The starting design is a 114-residue nanobody, modelled against an OmpR/PhoB-type domain-containing protein from the Terrabacteria group.

Target: MTFKDLTLNLATYQATVGSAPIDLTYMEYELLRFFVTNSGRVWSREQLLSRVWGYDYFGGARTVDVHVRRLRAKLGEERASWIATVRSVGYRFG

Starting nanobody: QVQLQESGGGLVQAGGSLRLSCAASGSVSSIIHMGWYRQAPGKQREFVAISLPDKNRVAGSVKGRFTISRDNAKNTVYLQMNSLEPEDTAVYYCNVFVDEYQYWGQGTQVTVSA

Structure prediction before any mutation:
Amino acid sequence: MTFKDLTLNLATYQATVGSAPIDLTYMEYELLRFFVTNSGRVWSREQLLSRVWGYDYFGGARTVDVHVRRLRAKLGEERASWIATVRSVGYRFG
Amino acid sequence: QVQLQESGGGLVQAGGSLRLSCAASGSVSSIIHMGWYRQAPGKQREFVAISLPDKNRVAGSVKGRFTISRDNAKNTVYLQMNSLEPEDTAVYYCNVFVDEYQYWGQGTQVTVSA
């Protein structure tokens, strides 16, 4: 699975940008995979929590914000913009 | 703050079993997920298993041999490792996500001899 110079290995849960590995946790990988699979769509924090972490999640939408922040940092400054904040709504990829 | 106590590592012969434990203490009222990663020398850290609120996942390379379980009353996650192979040799790390914070254990060595 690819997006620009991002490659996701679906068998190993590992990711690279260019040819460099990015050290993702499982949940960071799954959130990124969800975003790449749903490029261009806007998702609320509640939708992301439900779709990626599962139904009936306690601990709130801050978990999503933290993982987006971690993904942006790990992607690097120029690729962080792939995950766009849509004010008062949530996040969009692409 | 959250403290993680990992245990259960050691030396075992191929075909043997080990059970890893990671107990979380401190500010643990909202544990979101708990899991295990491993890293062999000179290799990238890799996912092993995760316990989510309504499902567990294990990496394909250990499916059928490793099982993850969780005791919520004790805030403890377990990794049962059966049919161990020399390729399972690594430092195993507990990873716990509480509210908005992530915590890593210090690691426990697992060595599987031929």

Numbering runs sequentially along each chain, with no antibody scheme. The nanobody's framework lies against target Y13, D23, T25 and Y26. CDR1 and CDR2 cover target Y26, M27 and Y57, while CDR3 meets the helix carrying T63, V66, H67 and R70.

Every structure and binding effect here is computed, not measured. Mutations are always in the nanobody, and each design is built on and compared with the best so far, called the template.

## L52P

L52, in CDR2, rests against target M27. Is L52P worth synthesizing, judging by predicted binding? No, it is expected to bind far worse. No reliable pose emerges; proline may lose that hydrophobic contact or distort the loop.

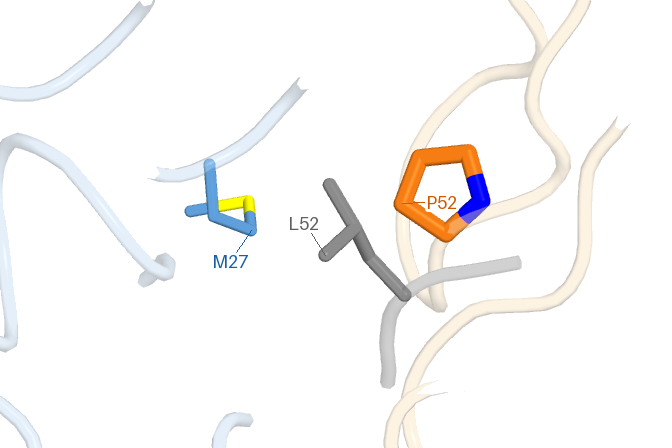
L52P beside target M27, with the old side chain gray, the new one orange and the target's residues blue. In every panel, a dashed line is a polar contact in that particular model; some don't hold up in repeat predictions, and the text doesn't count them.

## L52K

Is L52K, which puts lysine in place of the same leucine, worth pursuing? No, predicted binding is much weaker, and the pose is again uncertain. A charge probably suits the greasy surface of target M27 poorly.

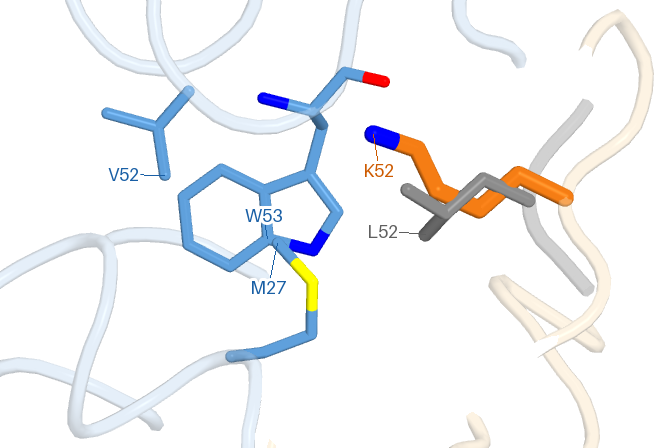
L52K, overlaid on the template's pose, with target M27, V52 and W53.

## H33N, D54E and F97I

H33 in CDR1 touches target M27, D54 in CDR2 grazes target W53 to Y55, and F97 in CDR3 covers target T63, V66 and H67. Which is predicted to bind more strongly, the template or H33N/D54E/F97I? The template, by far. The variant has no dependable pose. Removing two rings may cost packing, but the mutations cannot be judged separately.

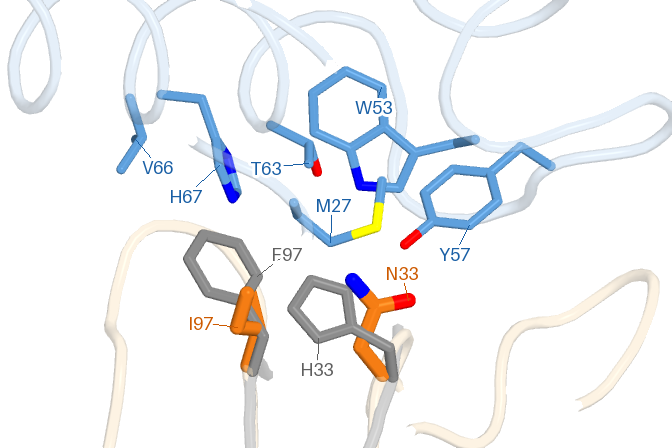
F97I and H33N, overlaid on the template's pose, near target M27, T63, V66 and H67.

## I32S, H33R and I50L

I32 in CDR1 leans on target Y57, H33 on target M27, and I50 in CDR2 on target Y26 and M27. What happens when the binder carries I32S, H33R and I50L? Modelled binding deteriorates sharply. With no trustworthy pose, disrupted hydrophobic packing is only a guess at the cause.

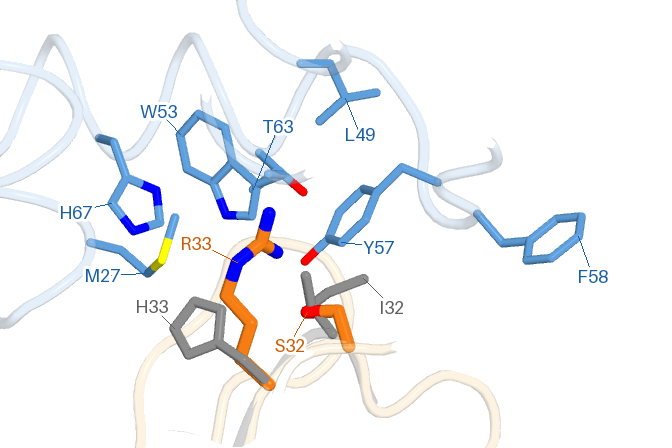
H33R and I32S, overlaid on the template's pose, near target M27, W53 and Y57.

## D54K

D54 only brushes target W53, G54 and Y55. What if we go with D54K? Nothing much: predicted binding is roughly unchanged. The lysine forms a salt bridge with target D56, but water may compete for both charges at this edge of the interface.

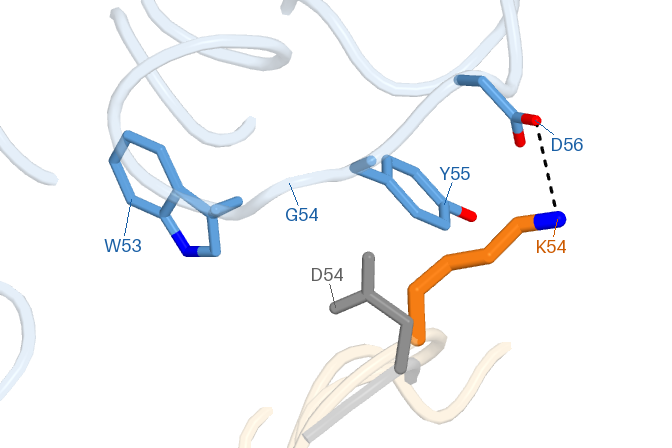
D54K beside target W53, G54, Y55 and D56.

## I32V, R57W and Q102H

I32 contacts target Y57, R57 in CDR2 lies on target Y26, and Q102 in CDR3 meets target R70. Is I32V/R57W/Q102H worth making if the goal is higher predicted affinity? No, it is expected to bind far worse. Its placement is too uncertain to explain the loss or single out a mutation.

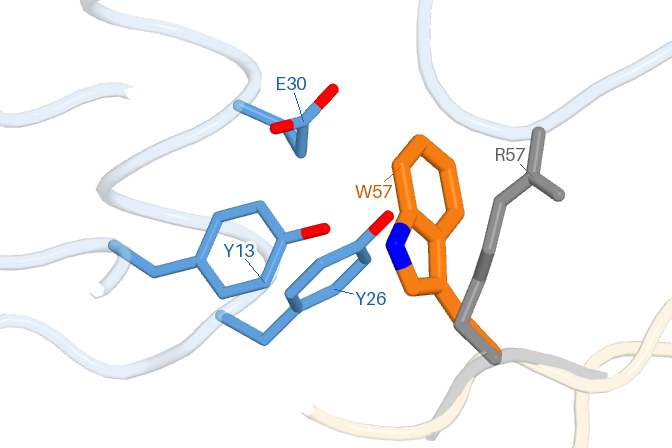
R57W, overlaid on the template's pose, with target Y13, Y26 and E30.

## I32E

I32 offers target Y57 a purely hydrophobic contact. Is I32E worth pursuing? Yes, it is predicted to bind better, and it becomes the template.

The glutamate still lies against target Y57 and adds hydrogen bonds to it and target T63, probably because its stem can pack while its tip accepts bonds from hydroxyls. Elsewhere, framework Q44 engages target Q14 and I22, binder D99 loses its backbone bond to target T63, and binder D54 comes close to the like-charged target D56.

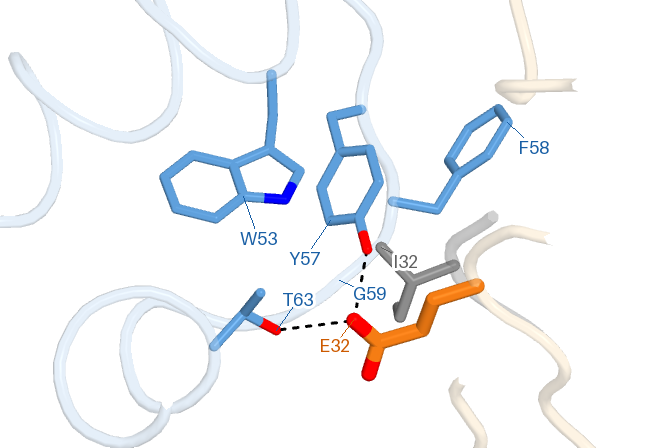
I32E with target Y57, G59 and T63.

## P53S

P53, in CDR2, sits against target Y57 and F58. How does P53S rank against the template? The variant appears stronger in the prediction and is carried forward. Serine keeps the contact with target F58 and hydrogen bonds to the backbone of target D56 and F58. Unlike proline, it can donate hydrogen bonds, which may suit this loop.

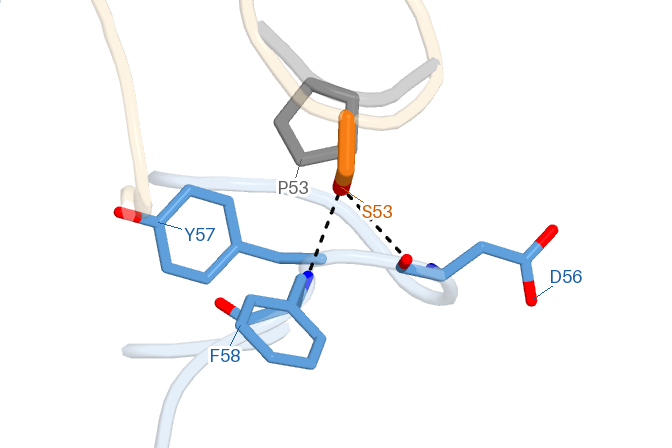
P53S beside target D56, Y57 and F58.

## H33Y

H33 now touches target M27 and hydrogen bonds to target Y57. What does H33Y do to binding? It is expected to stay level, so the template stands. Tyrosine keeps target M27 and gains packing and a hydrogen bond with target H67. Binder S53 loses some of its hold on target D56 and F58, perhaps cancelling the gain.

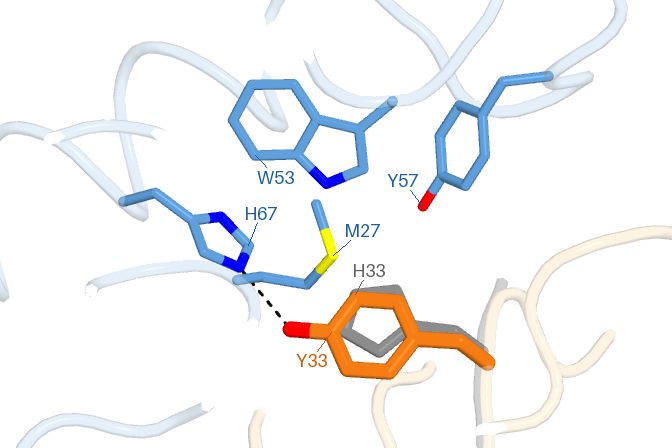
H33Y among target M27, W53, Y57 and H67.

## S53R

S53 bonds to the backbone of target D56 and F58. What happens if we go with S53R? Predicted binding gets weaker. Arginine finds no lasting contact, and binder H33 loses its bond to target Y57. The side chain may be too long to reach the backbone as serine does.

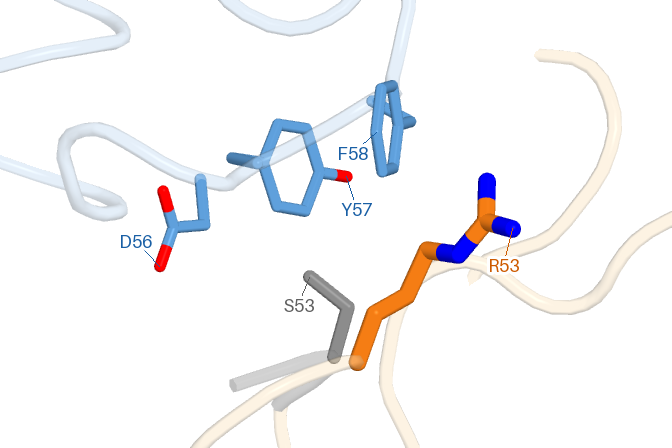
S53R near target D56, Y57 and F58.

## D54T, K55R and Q102Y

In CDR2, D54 sits against the like-charged target D56 and K55 skims target W53. Q102 touches and hydrogen bonds to target R70. Is D54T/K55R/Q102Y worth synthesizing? Likely yes: predicted binding improves, making this the new template.

T54 removes the charge repulsion and bonds to the backbone of target W53, while R55 bonds to that of target V52 and W53. Y102 spreads over target T25, H67 and R70, hydrogen bonding to T25 and H67. Any of these could help, and together they seem to outweigh binder E32 losing target Y57.

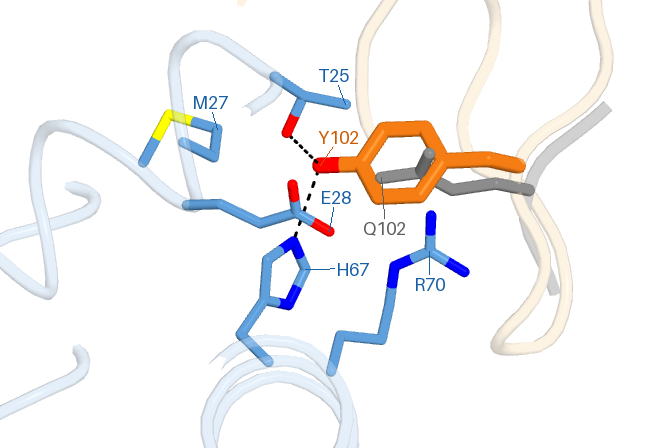
Q102Y with target T25, H67 and R70.

## S53Y, E100H and Y102F

S53 now just grazes target Y55. E100, in CDR3, lies on target R62 and V66 and forms a salt bridge with R62, while Y102 bonds to target T25 and H67. Is S53Y/E100H/Y102F worth pursuing? No, it is predicted to bind worse.

Y53 reaches target F58, and H100 and F102 preserve their packing, but the salt bridge and Y102's hydrogen bonds disappear. These polar losses may explain the drop, though none is isolated here.

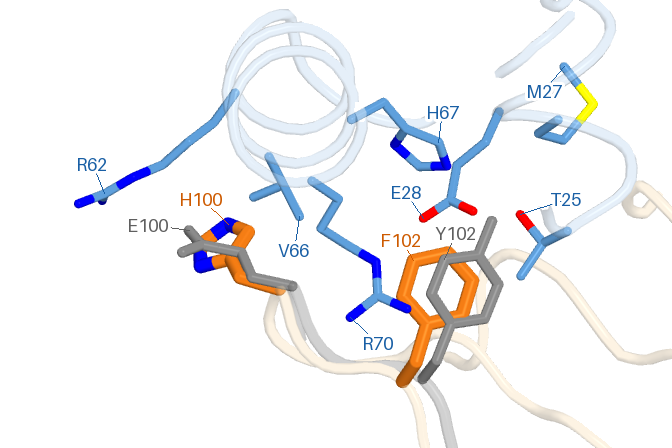
Y102F and E100H with target T25, R62, V66, H67 and R70.

## H33Y on the current template

Here H33 contacts only target M27. Which is expected to bind more strongly, H33Y or the template? Neither; they look equivalent in the prediction, so the template stays. Tyrosine adds packing on target W53 and Y57 and hydrogen bonds to target W53 and H67. Binder E32 and T54 each lose some packing, possibly offsetting this.

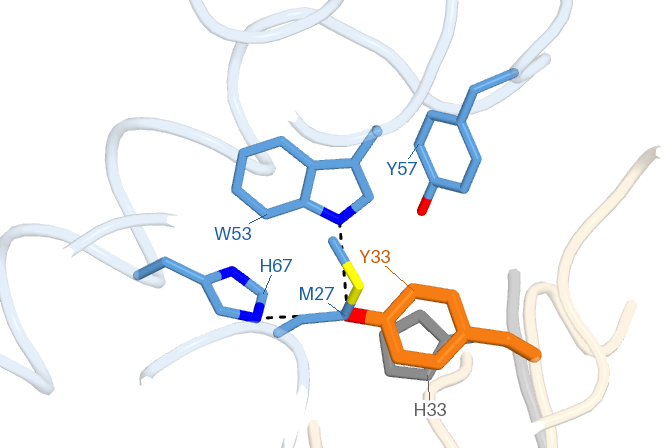
H33Y with target M27, W53, Y57 and H67.

## H33W, R57K and E100Y

H33 touches target M27, R57 rests on target Y26, and E100 contacts target V66 and pairs with target R62. What happens when the binder carries H33W, R57K and E100Y? Modelled binding improves, and this design becomes the template.

W33 spans target M27, W53, Y57, T63 and H67. K57 keeps target Y26 and adds packing and a hydrogen bond with target Y13. Y100 gives up the salt bridge and lies across target R62, T63 and V66. Binder E32 also shifts from target T63 back to Y57. Broader aromatic packing is a plausible cause, but the credit belongs to the set.

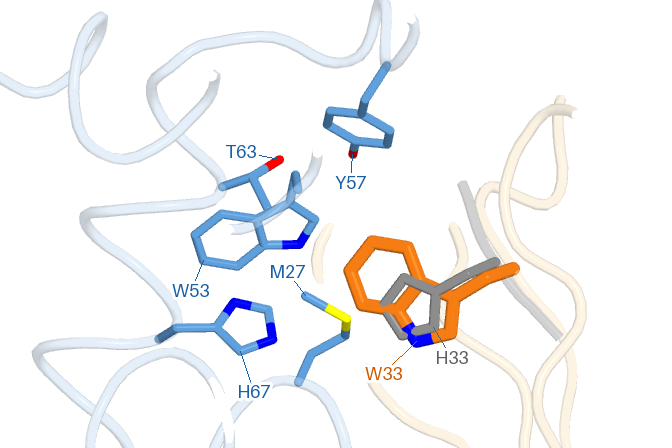
H33W among target M27, W53, Y57, T63 and H67.

## Y102F

Y102 covers target T25, H67 and R70, with hydrogen bonds to T25 and H67. What if we go with Y102F alone? Predicted binding gets much weaker, and no reliable pose remains. Only the hydroxyl is removed, suggesting that its hydrogen bonds help anchor CDR3.

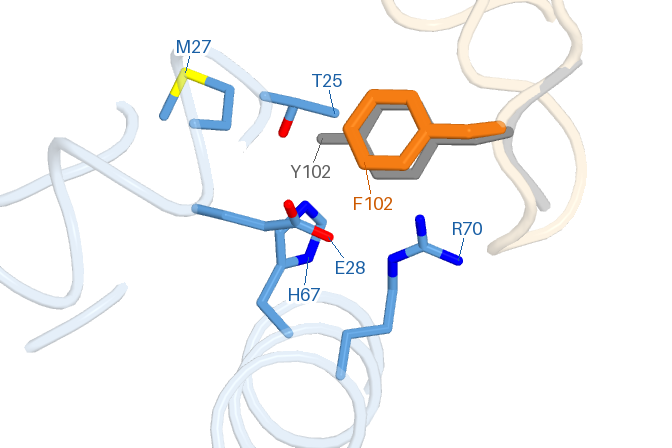
Y102F, overlaid on the template's pose, with target T25, H67 and R70.

## L52W, A59F and N95Y

L52 now leans on target Y57. A59 in CDR2 and N95 in CDR3 lightly brush target Y13 and T25, respectively. Is L52W/A59F/N95Y worth synthesizing? No, it is predicted to bind far worse.

W52 moves onto target Y26 and M27 and bonds to the backbone of target W53, F59 meets target Y13 and Y26, and Y95 hardly engages. Meanwhile framework Y37 loses target T25 and its bond to the backbone of target Y26. The added bulk may be pushing the framework out of place.

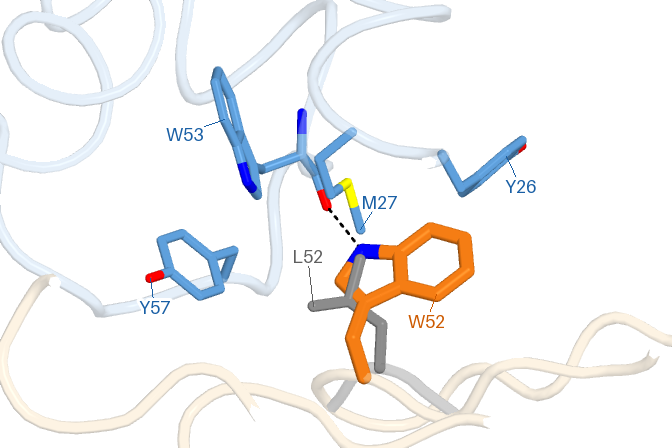
L52W with target Y26, M27, W53 and Y57.

## What this target wants

The best design carries I32E, H33W, P53S, D54T, K55R, R57K, E100Y and Q102Y. It has a confidently modelled interface and is predicted to bind far better than the start.

Final nanobody: QVQLQESGGGLVQAGGSLRLSCAASGSVSSIEWMGWYRQAPGKQREFVAISLSTRNKVAGSVKGRFTISRDNAKNTVYLQMNSLEPEDTAVYYCNVFVDYYYYWGQGTQVTVSA

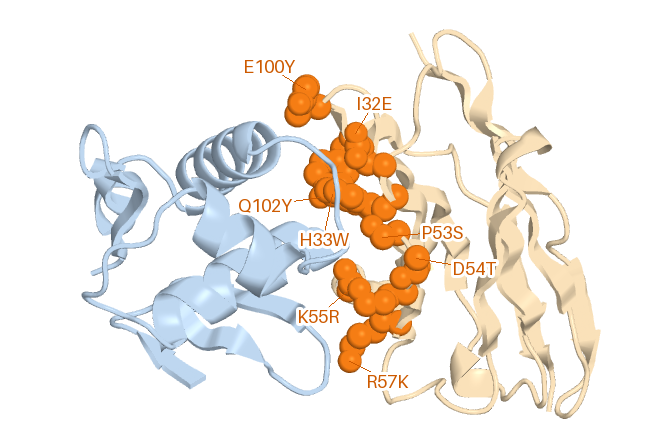
The final complex, with the target pale blue, the binder pale orange and the side chains that differ from the start as orange spheres.

The predictions favor side chains that both pack and hydrogen bond: E32 at target Y57 and Y102 at target T25 and H67, where the hydroxyl has the clearest support. They also favor broad aromatic cover from W33, Y100 and the original F97 along the target's T63 helix, although these are never tested singly.

In CDR2, the favored pattern is hydrophobic I50 and L52, small polar S53, and then T54 and R55, which end up bonding to target D56. K57, also adopted as part of a set, meets target Y13 and Y26. Framework Y37, Q44, R45 and F47 hold the target's surface around Y13 and D23 to Y26.

The predictions argue against proline or lysine at binder position 52, arginine at 53, phenylalanine at 102, and combined bulk at 52, 59 and 95. Extra contacts alone are not enough, as D54K and H33Y both add some without improving predicted binding.